Target, a hemerythrin domain-containing protein from Cohnella: MRTHVMEAIVPHSSDEAMQLLDRLMQAIDRLKAEHSRLSIALKRLYSDTCAVRGEENSYAINQLMIRLRSTVRQFKSQLASHSRWEESELIPLAVWYFGNDMDVFTLMEQEHVLAEHYIDAFLMQVDQPPERPIDHVEAQRLASYLLQAYAILTNHFKEEEDMLDAFADQSNGYGF

Starting minibinder, 63 residues: MTYIEAYMAAVDLLVEIADSLGLPDNEATAEFVSDQLRDAVRSGLDFSEEELRETFREFAAAQ

Predicted structure:
């Protein structure tokens, strides 16, 4: 279950503030590392999606769907773990230190939820044994969920890193 | 219409337009779609569907 992470952080001493800043710097490094790994996994998901979309033979489509389903499940697990960490650790620290508009970070969290929603829409359809083999038209429709998730996540990773880099460039002069 | 509903509608529309034009399944197309989503979000999701379709037609013609 996903936890909303907009709880305020309030340090009570300069020592606490320094420790929180150190945690924030480490969290930003982790974010970039996790985004790099997720981007590799997301490109594999995209490649498998395109293989399904490019195939017209129903038997071949169904073989490719077995691989795609496995790729999507693995990616979903990675994304969910990343999203939980982001909401519980990164975002509260960033809000505390940068003093930002909470709406920006709320949107970032919602982008994970939206991407997962499209991923789950795909999985709901393919986790049921089909009454008949999936044809080209149905495969295109199912793959569209994954293209939507791909567009959201590609935008999200880049925007989040750009935003945190911009805030870091402006961070001198905040209290603590 | 809520911001989230507008966001989902924008994503759905962008993918639909790419499909309707038969854009190839490659990294250039995927990046273009994501860039259009980024532009839409930055504009507050205040965009014209017809202007988006024209932008995609221009991209398609350049491919």
């Amino acid at each position: 279950m996903r936890t909303h992470v907009m709880e305020a952080i309030v340090p009570h001493s300069s020592d606490e503030a320094m420790q929180l800043l150190d945690r924030l710097m480490q969290a930003i490094d982790r974010l970039k590392a996790e985004h790099s790994r997720l981007s590799i996994a997301l490109k594999r998901l995209y490649s498998d999606t395109c293989a399904v979309r490019g195939e017209e033979n129903s038997y071949a489509i169904n073989q490719l769907m077995i691989r795609l389903r496995s790729t999507v499940r693995q990616f979903k697990s990675q994304l969910a773990s990343h999203s939980r960490w982001e909401e519980s650790e990164l975002i509260p620290l960033a809000v505390w230190y940068f003093g930002n508009d909470m709406d920006v970070f709320t949107l970032m969290e919602q982008e994970h939820v939206l991407a997962e929603h499209y991923i789950d829409a795909f999985l709901m359809q393919v986790d049921q044994p089909p009454e008949r083999p999936i044809d080209h038209v149905e495969a295109q429709r199912l793959a569209s969920y994954l293209l939507q998730a791909y567009a959201i996540l590609t935008n999200h990773f880049k925007e989040e890193e750009d935003m945190l880099d911009a805030f870091a460039d402006q961070s001198n002069g905040y209290g603590f | 219409m809520t911001y989230i509903e507008a966001y989902m509608a924008a994503v759905d529309l962008l993918v639909e337009i790419a499909d309707s034009l038969g854009l190839p399944d490659n990294e250039a197309t995927a990046e273009f779609v994501s860039d259009q989503l980024r532009d839409a979000v930055r504009s507050g999701l205040d965009f014209s569907e017809e202007e988006l379709r024209e932008t995609f037609r221009e991209f398609a013609a350049a491919q």

The site lay on the target's helices. Binder helix 1 ran across target Leu107, Leu114, Gln148 and Ile152, the following loop met target Tyr46 and Arg53, and helix 2 crossed target Ala151 toward Lys158, Glu159 and Asp162. All structures and binding effects described here were computed, not measured. Each variant was compared with the parent sequence, the best design up to that point.

Swapping Phe32 to Leu in helix 2 gave a poorer predicted binder. Neither side chain made steady contact with the target, so the effect was presumably indirect. Elsewhere, binder Ile4 lost target Leu114, and binder Ser34 lost its hydrogen bond to the target's Ala151 backbone.

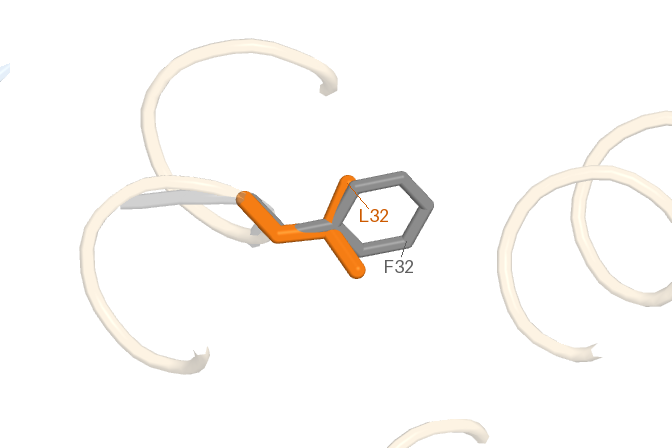
Phe32 to Leu, with the old side chain gray and the new orange; target residues, blue in close-ups, are too distant to appear. Throughout, dashed lines are the polar contacts of just the one model drawn; the text counts only contacts that most of the models share.

Arg38 to Glu, also in helix 2, was predicted to bind far worse. Arginine had formed salt bridges with target Glu159 and Asp162. Glutamate paired with target Lys158 but sat near both acids, where repulsion probably outweighed that gain.

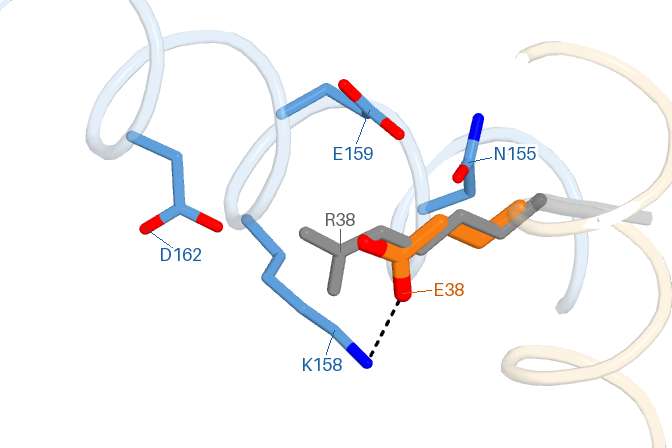
Arg38 to Glu beside target Lys158, Glu159 and Asp162.

Asp19 to Asn in helix 1, with Asp25 to Glu in the loop, was expected to reduce affinity sharply. Both aspartates had formed salt bridges with target Arg53. The variant could not be placed reliably, so disruption of this pairing was only a plausible explanation.

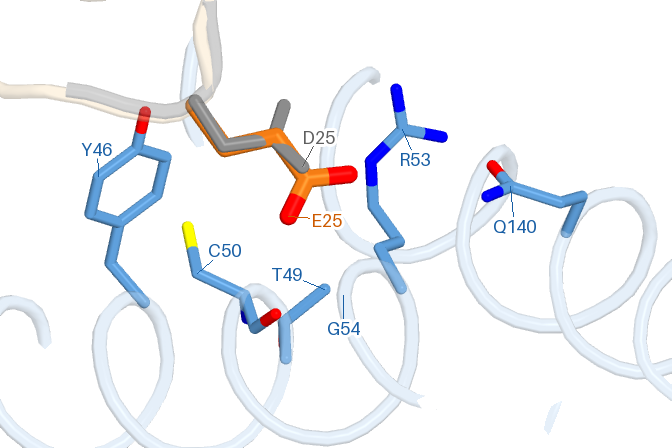
Asp25 to Glu, overlaid on the parent pose, near target Cys50 and Arg53.

Ser34 to Asn in helix 2 underperformed badly in silico. Serine had hydrogen-bonded to the target at Ala151 and Asn155. No dependable binding mode emerged, and the larger amide may not have fitted so close to the target helix.

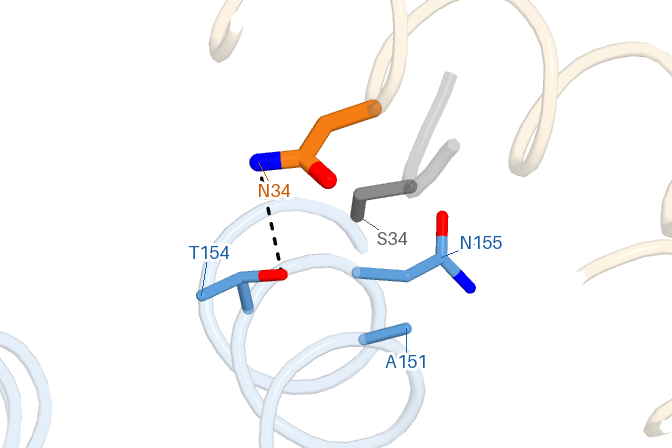
Ser34 to Asn beside target Ala151, Thr154 and Asn155.

Asn26 to Asp in the loop, with Arg38 to Gln, gave a much poorer predicted binder. Residue 26 lost its backbone hydrogen bond with target Tyr46 and only grazed it. Gln38 replaced the arginine's salt bridges with hydrogen bonds to target Asn155 and Glu159.

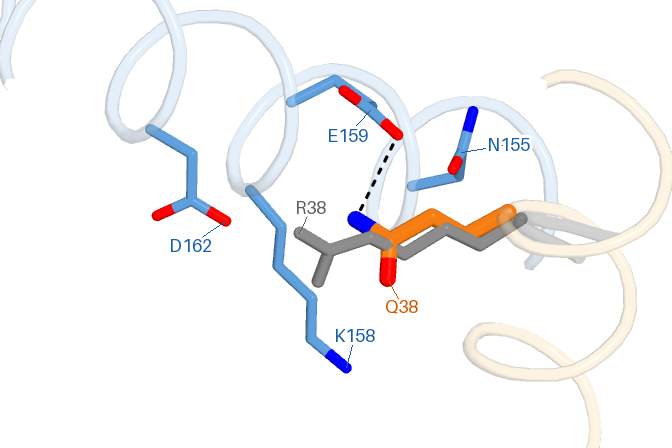
Arg38 to Gln beside target Asn155 and Glu159.

Asn26 to Asp alone was predicted to be very harmful. The backbone hydrogen bond with target Tyr46 survived, so the contacts did not explain the loss. This swap could have accounted for the preceding result, leaving the effect of Gln38 unknown.

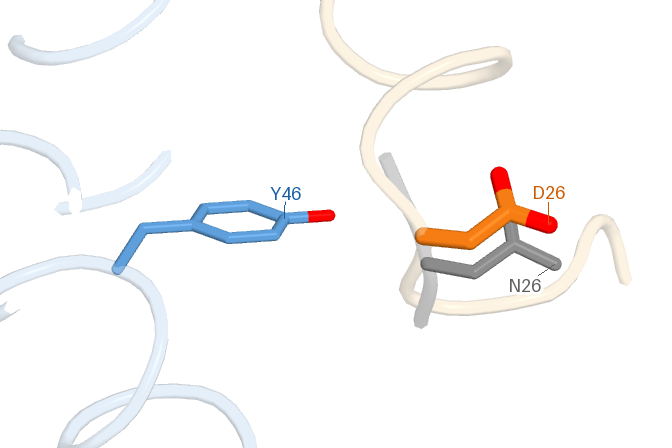
Asn26 to Asp beside target Tyr46.

Asp12 to Val in helix 1, with Arg38 to Trp, was predicted to bind much worse. Valine could not reproduce the aspartate's hydrogen bonds to target Tyr118 and Gln148. Tryptophan rested against target Asn155 and Glu159 without salt bridges. Either loss of polar pairing might have been responsible.

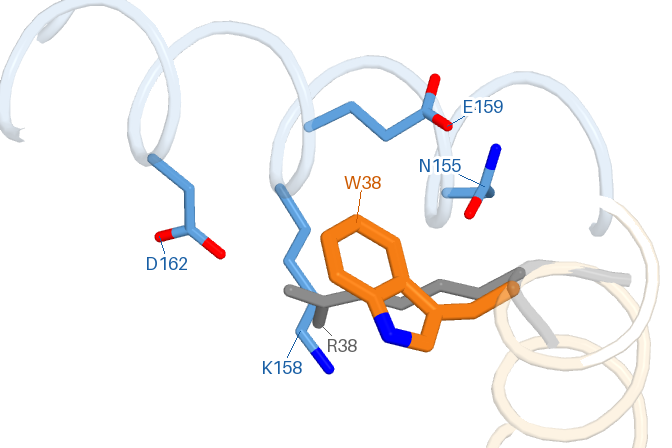
Arg38 to Trp beside target Asn155, Glu159 and Asp162.

Ile4 to Ser with Met8 to Trp, both in helix 1, underperformed by a wide margin in silico. Both original side chains had lain against target Leu114, and the variant's placement was uncertain. Lost hydrophobic contact at position 4 or crowding at position 8 could have contributed.

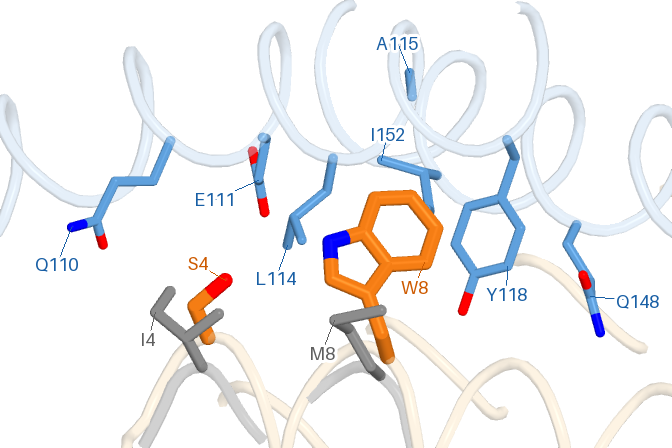
Ile4 to Ser and Met8 to Trp, overlaid on the parent pose, near target Gln110, Leu114 and Tyr118.

Tyr3 to Trp in helix 1 was expected to enhance affinity and entered the parent sequence. Tyrosine had touched only target Leu107, whereas the larger indole also reached Gln110 and Leu114, probably covering more nonpolar surface. Binder Ile4 gave up those two contacts, while binder Val11 gained target Tyr118.

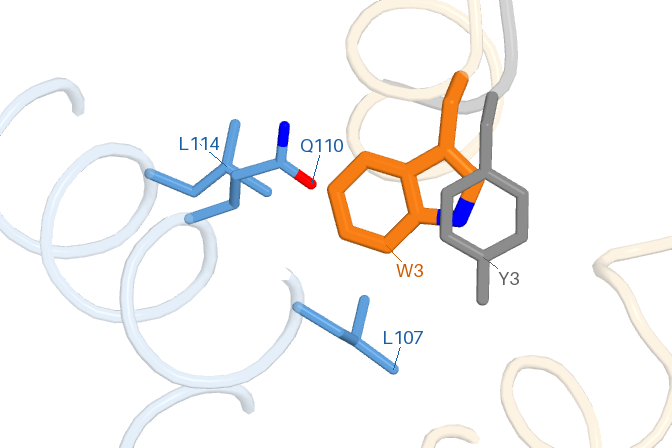
Tyr3 to Trp beside target Leu107, Gln110 and Leu114.

Val15 to Ile with Asp19 to Glu gave a far poorer predicted binder. Position 15 still met target Leu147 and Gln148, and position 19 still paired with target Arg53. However, binder Met8 lost target His117, and binder Val11 and Asp12 lost target Tyr118, suggesting that the longer side chains shifted helix 1.

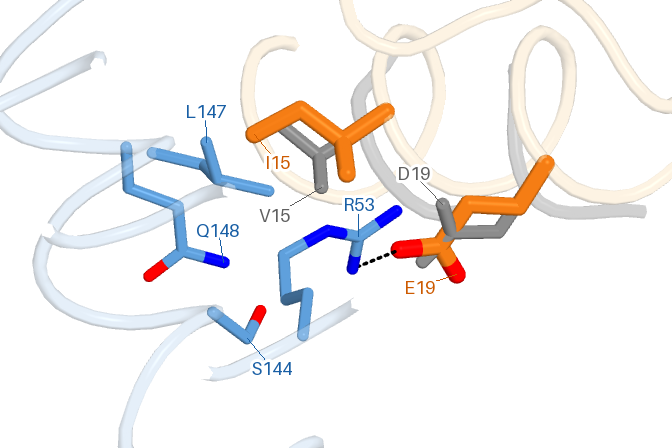
Val15 to Ile and Asp19 to Glu beside target Arg53, Leu147 and Gln148.

Arg42 to Tyr in helix 2 was predicted to be strongly harmful. The salt bridge with target Glu159 disappeared, and the ring found no lasting contact in its place. That acid appeared to need a flexible polar partner here.

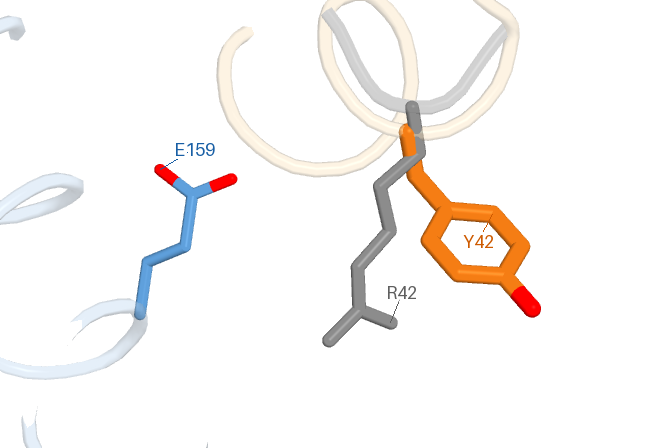
Arg42 to Tyr near target Glu159.

Trp3 to Tyr with Val15 to Phe was expected to reduce affinity greatly. Tyrosine kept only target Leu107. Phenylalanine added target Ala151, and binder Asp35 gained a salt bridge with target Lys158, but helix 1 again lost contacts with target His117 and Tyr118. Bulk at position 15 was a possible cause, though not an isolated one.

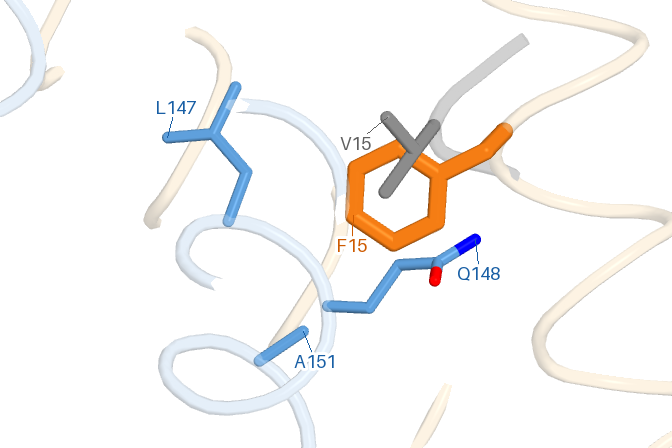
Val15 to Phe beside target Leu147, Gln148 and Ala151.

Arg42 to Gln was predicted to be harmless, but brought no gain and was not kept. A hydrogen bond to target Glu159 replaced the salt bridge. Set against the tyrosine result, this suggested that polar contact mattered more than positive charge.

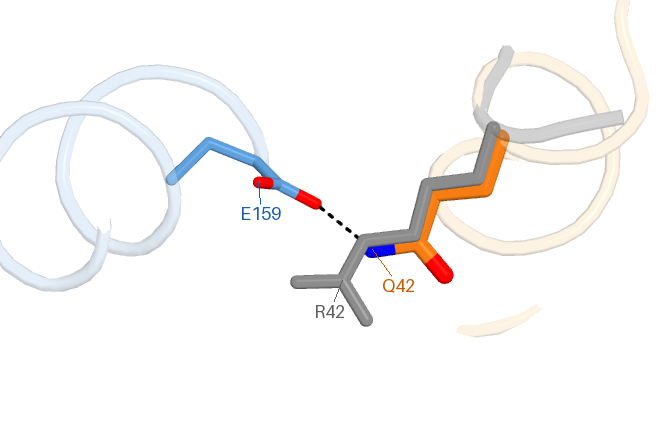
Arg42 to Gln near target Glu159.

Ser34 to Val outperformed the parent sequence in silico and was carried forward. Valine traded serine's hydrogen bonds for packing against target Ala151, Thr154 and Asn155. Binder Ile4 regained target Gln110, and binder Ala30 lost target Tyr150. Given the asparagine result, this spot seemed to suit a compact nonpolar group.

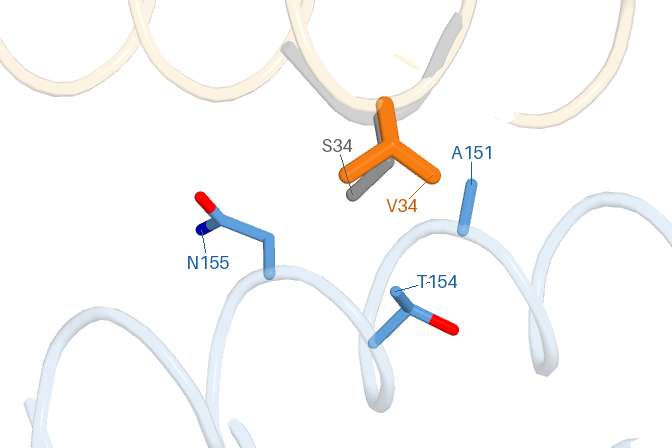
Ser34 to Val beside target Ala151, Thr154 and Asn155.

Asp12 to Asn with Ala40 to Val gave a better predicted binder, and both swaps were retained. The aspartate's hydrogen bonds to target Tyr118 and Gln148 gave way to a backbone hydrogen bond with Gln148. Position 40, in helix 2, had no steady target contact before or after. Removing a charge or stabilizing the binder's fold might have helped, but the two swaps were not separated.

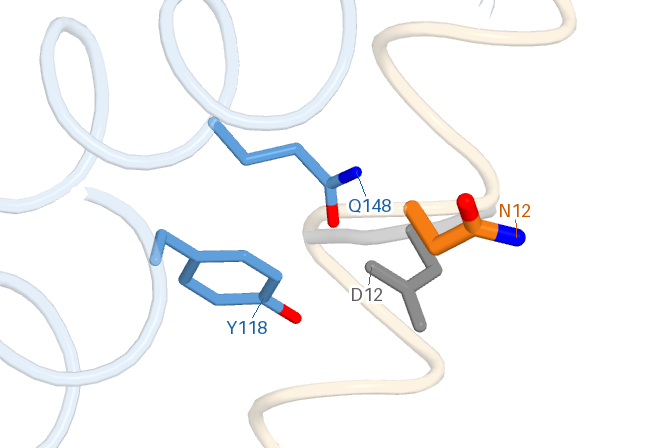
Asp12 to Asn beside target Tyr118 and Gln148.

Trp3 to Tyr, now alone, left predicted affinity about unchanged, and Trp3 stayed. Tyrosine kept target Leu107 but lost Gln110. Tryptophan no longer reached target Leu114 in this parent sequence, which may explain why its earlier advantage had faded.

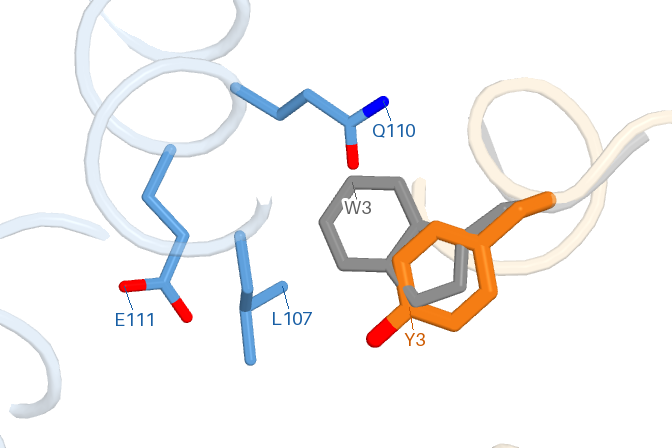
Trp3 to Tyr beside target Leu107, Gln110 and Glu111.

Arg38 to Asn was predicted to bind about equally well and was not adopted. By this stage arginine merely leaned on target Glu159, without salt bridges. Asparagine hydrogen-bonded to target Asn155 and Glu159, apparently an even exchange.

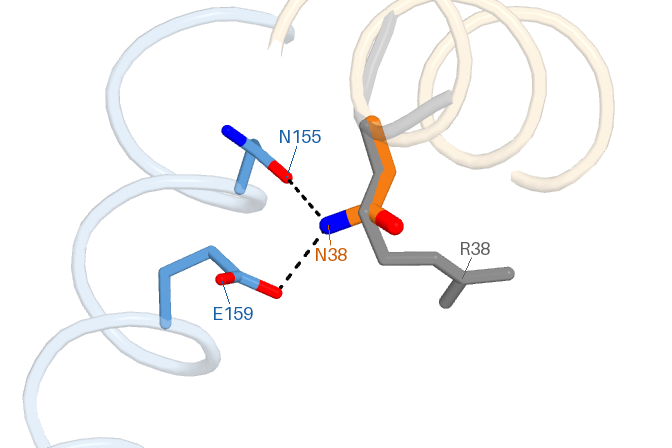
Arg38 to Asn beside target Asn155 and Glu159.

Ile4 to Leu, with Leu37 to Phe in helix 2, underperformed severely in silico. Ile4 had touched target Gln110, and Leu37 had sat against target Ala151 and Ile152. The modelled complex was too uncertain to interpret. The ring may have been too large, but neither swap was tested alone.

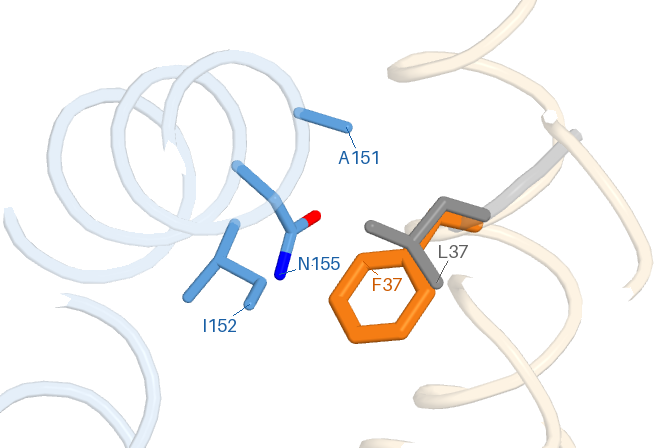
Leu37 to Phe beside target Ala151, Ile152 and Asn155.

The best design carried Tyr3 to Trp, Asp12 to Asn, Ser34 to Val and Ala40 to Val. It was predicted to bind far better than the start, with a confidently modelled interface.

Final sequence: MTWIEAYMAAVNLLVEIADSLGLPDNEATAEFVVDQLRDVVRSGLDFSEEELRETFREFAAAQ

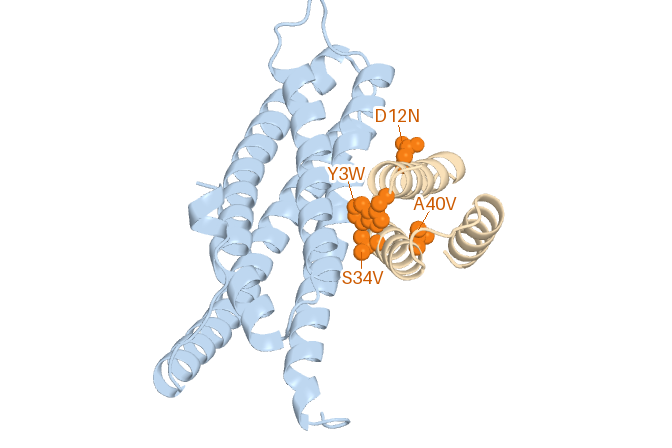
The final complex, with the target pale blue, the binder pale orange and the changed side chains as orange spheres.

Overall, the predictions favored a closely fitted hydrophobic face. Binder Tyr7, Met8, Val11, Val15 and Leu37 covered the target around Leu114, Leu147, Ala151 and Ile152, although positions 7 and 11 were never varied. Single swaps supported a compact valine at binder position 34 and, depending on the background, tryptophan at position 3. Asn12 and Val40 were favored only as a pair.

Around that face, the predictions favored keeping binder Asp19 and Asp25 beside target Arg53, binder Asn26 beside target Tyr46, and charged or neutral hydrogen-bond donors at binder positions 38 and 42 facing target Glu159. In the binder, they argued against acids at 26 and 38, leucine at 32, asparagine at 34 and tyrosine at 42. Extra bulk at 8, 15 and 37 also looked unfavorable, though that evidence came only from paired swaps.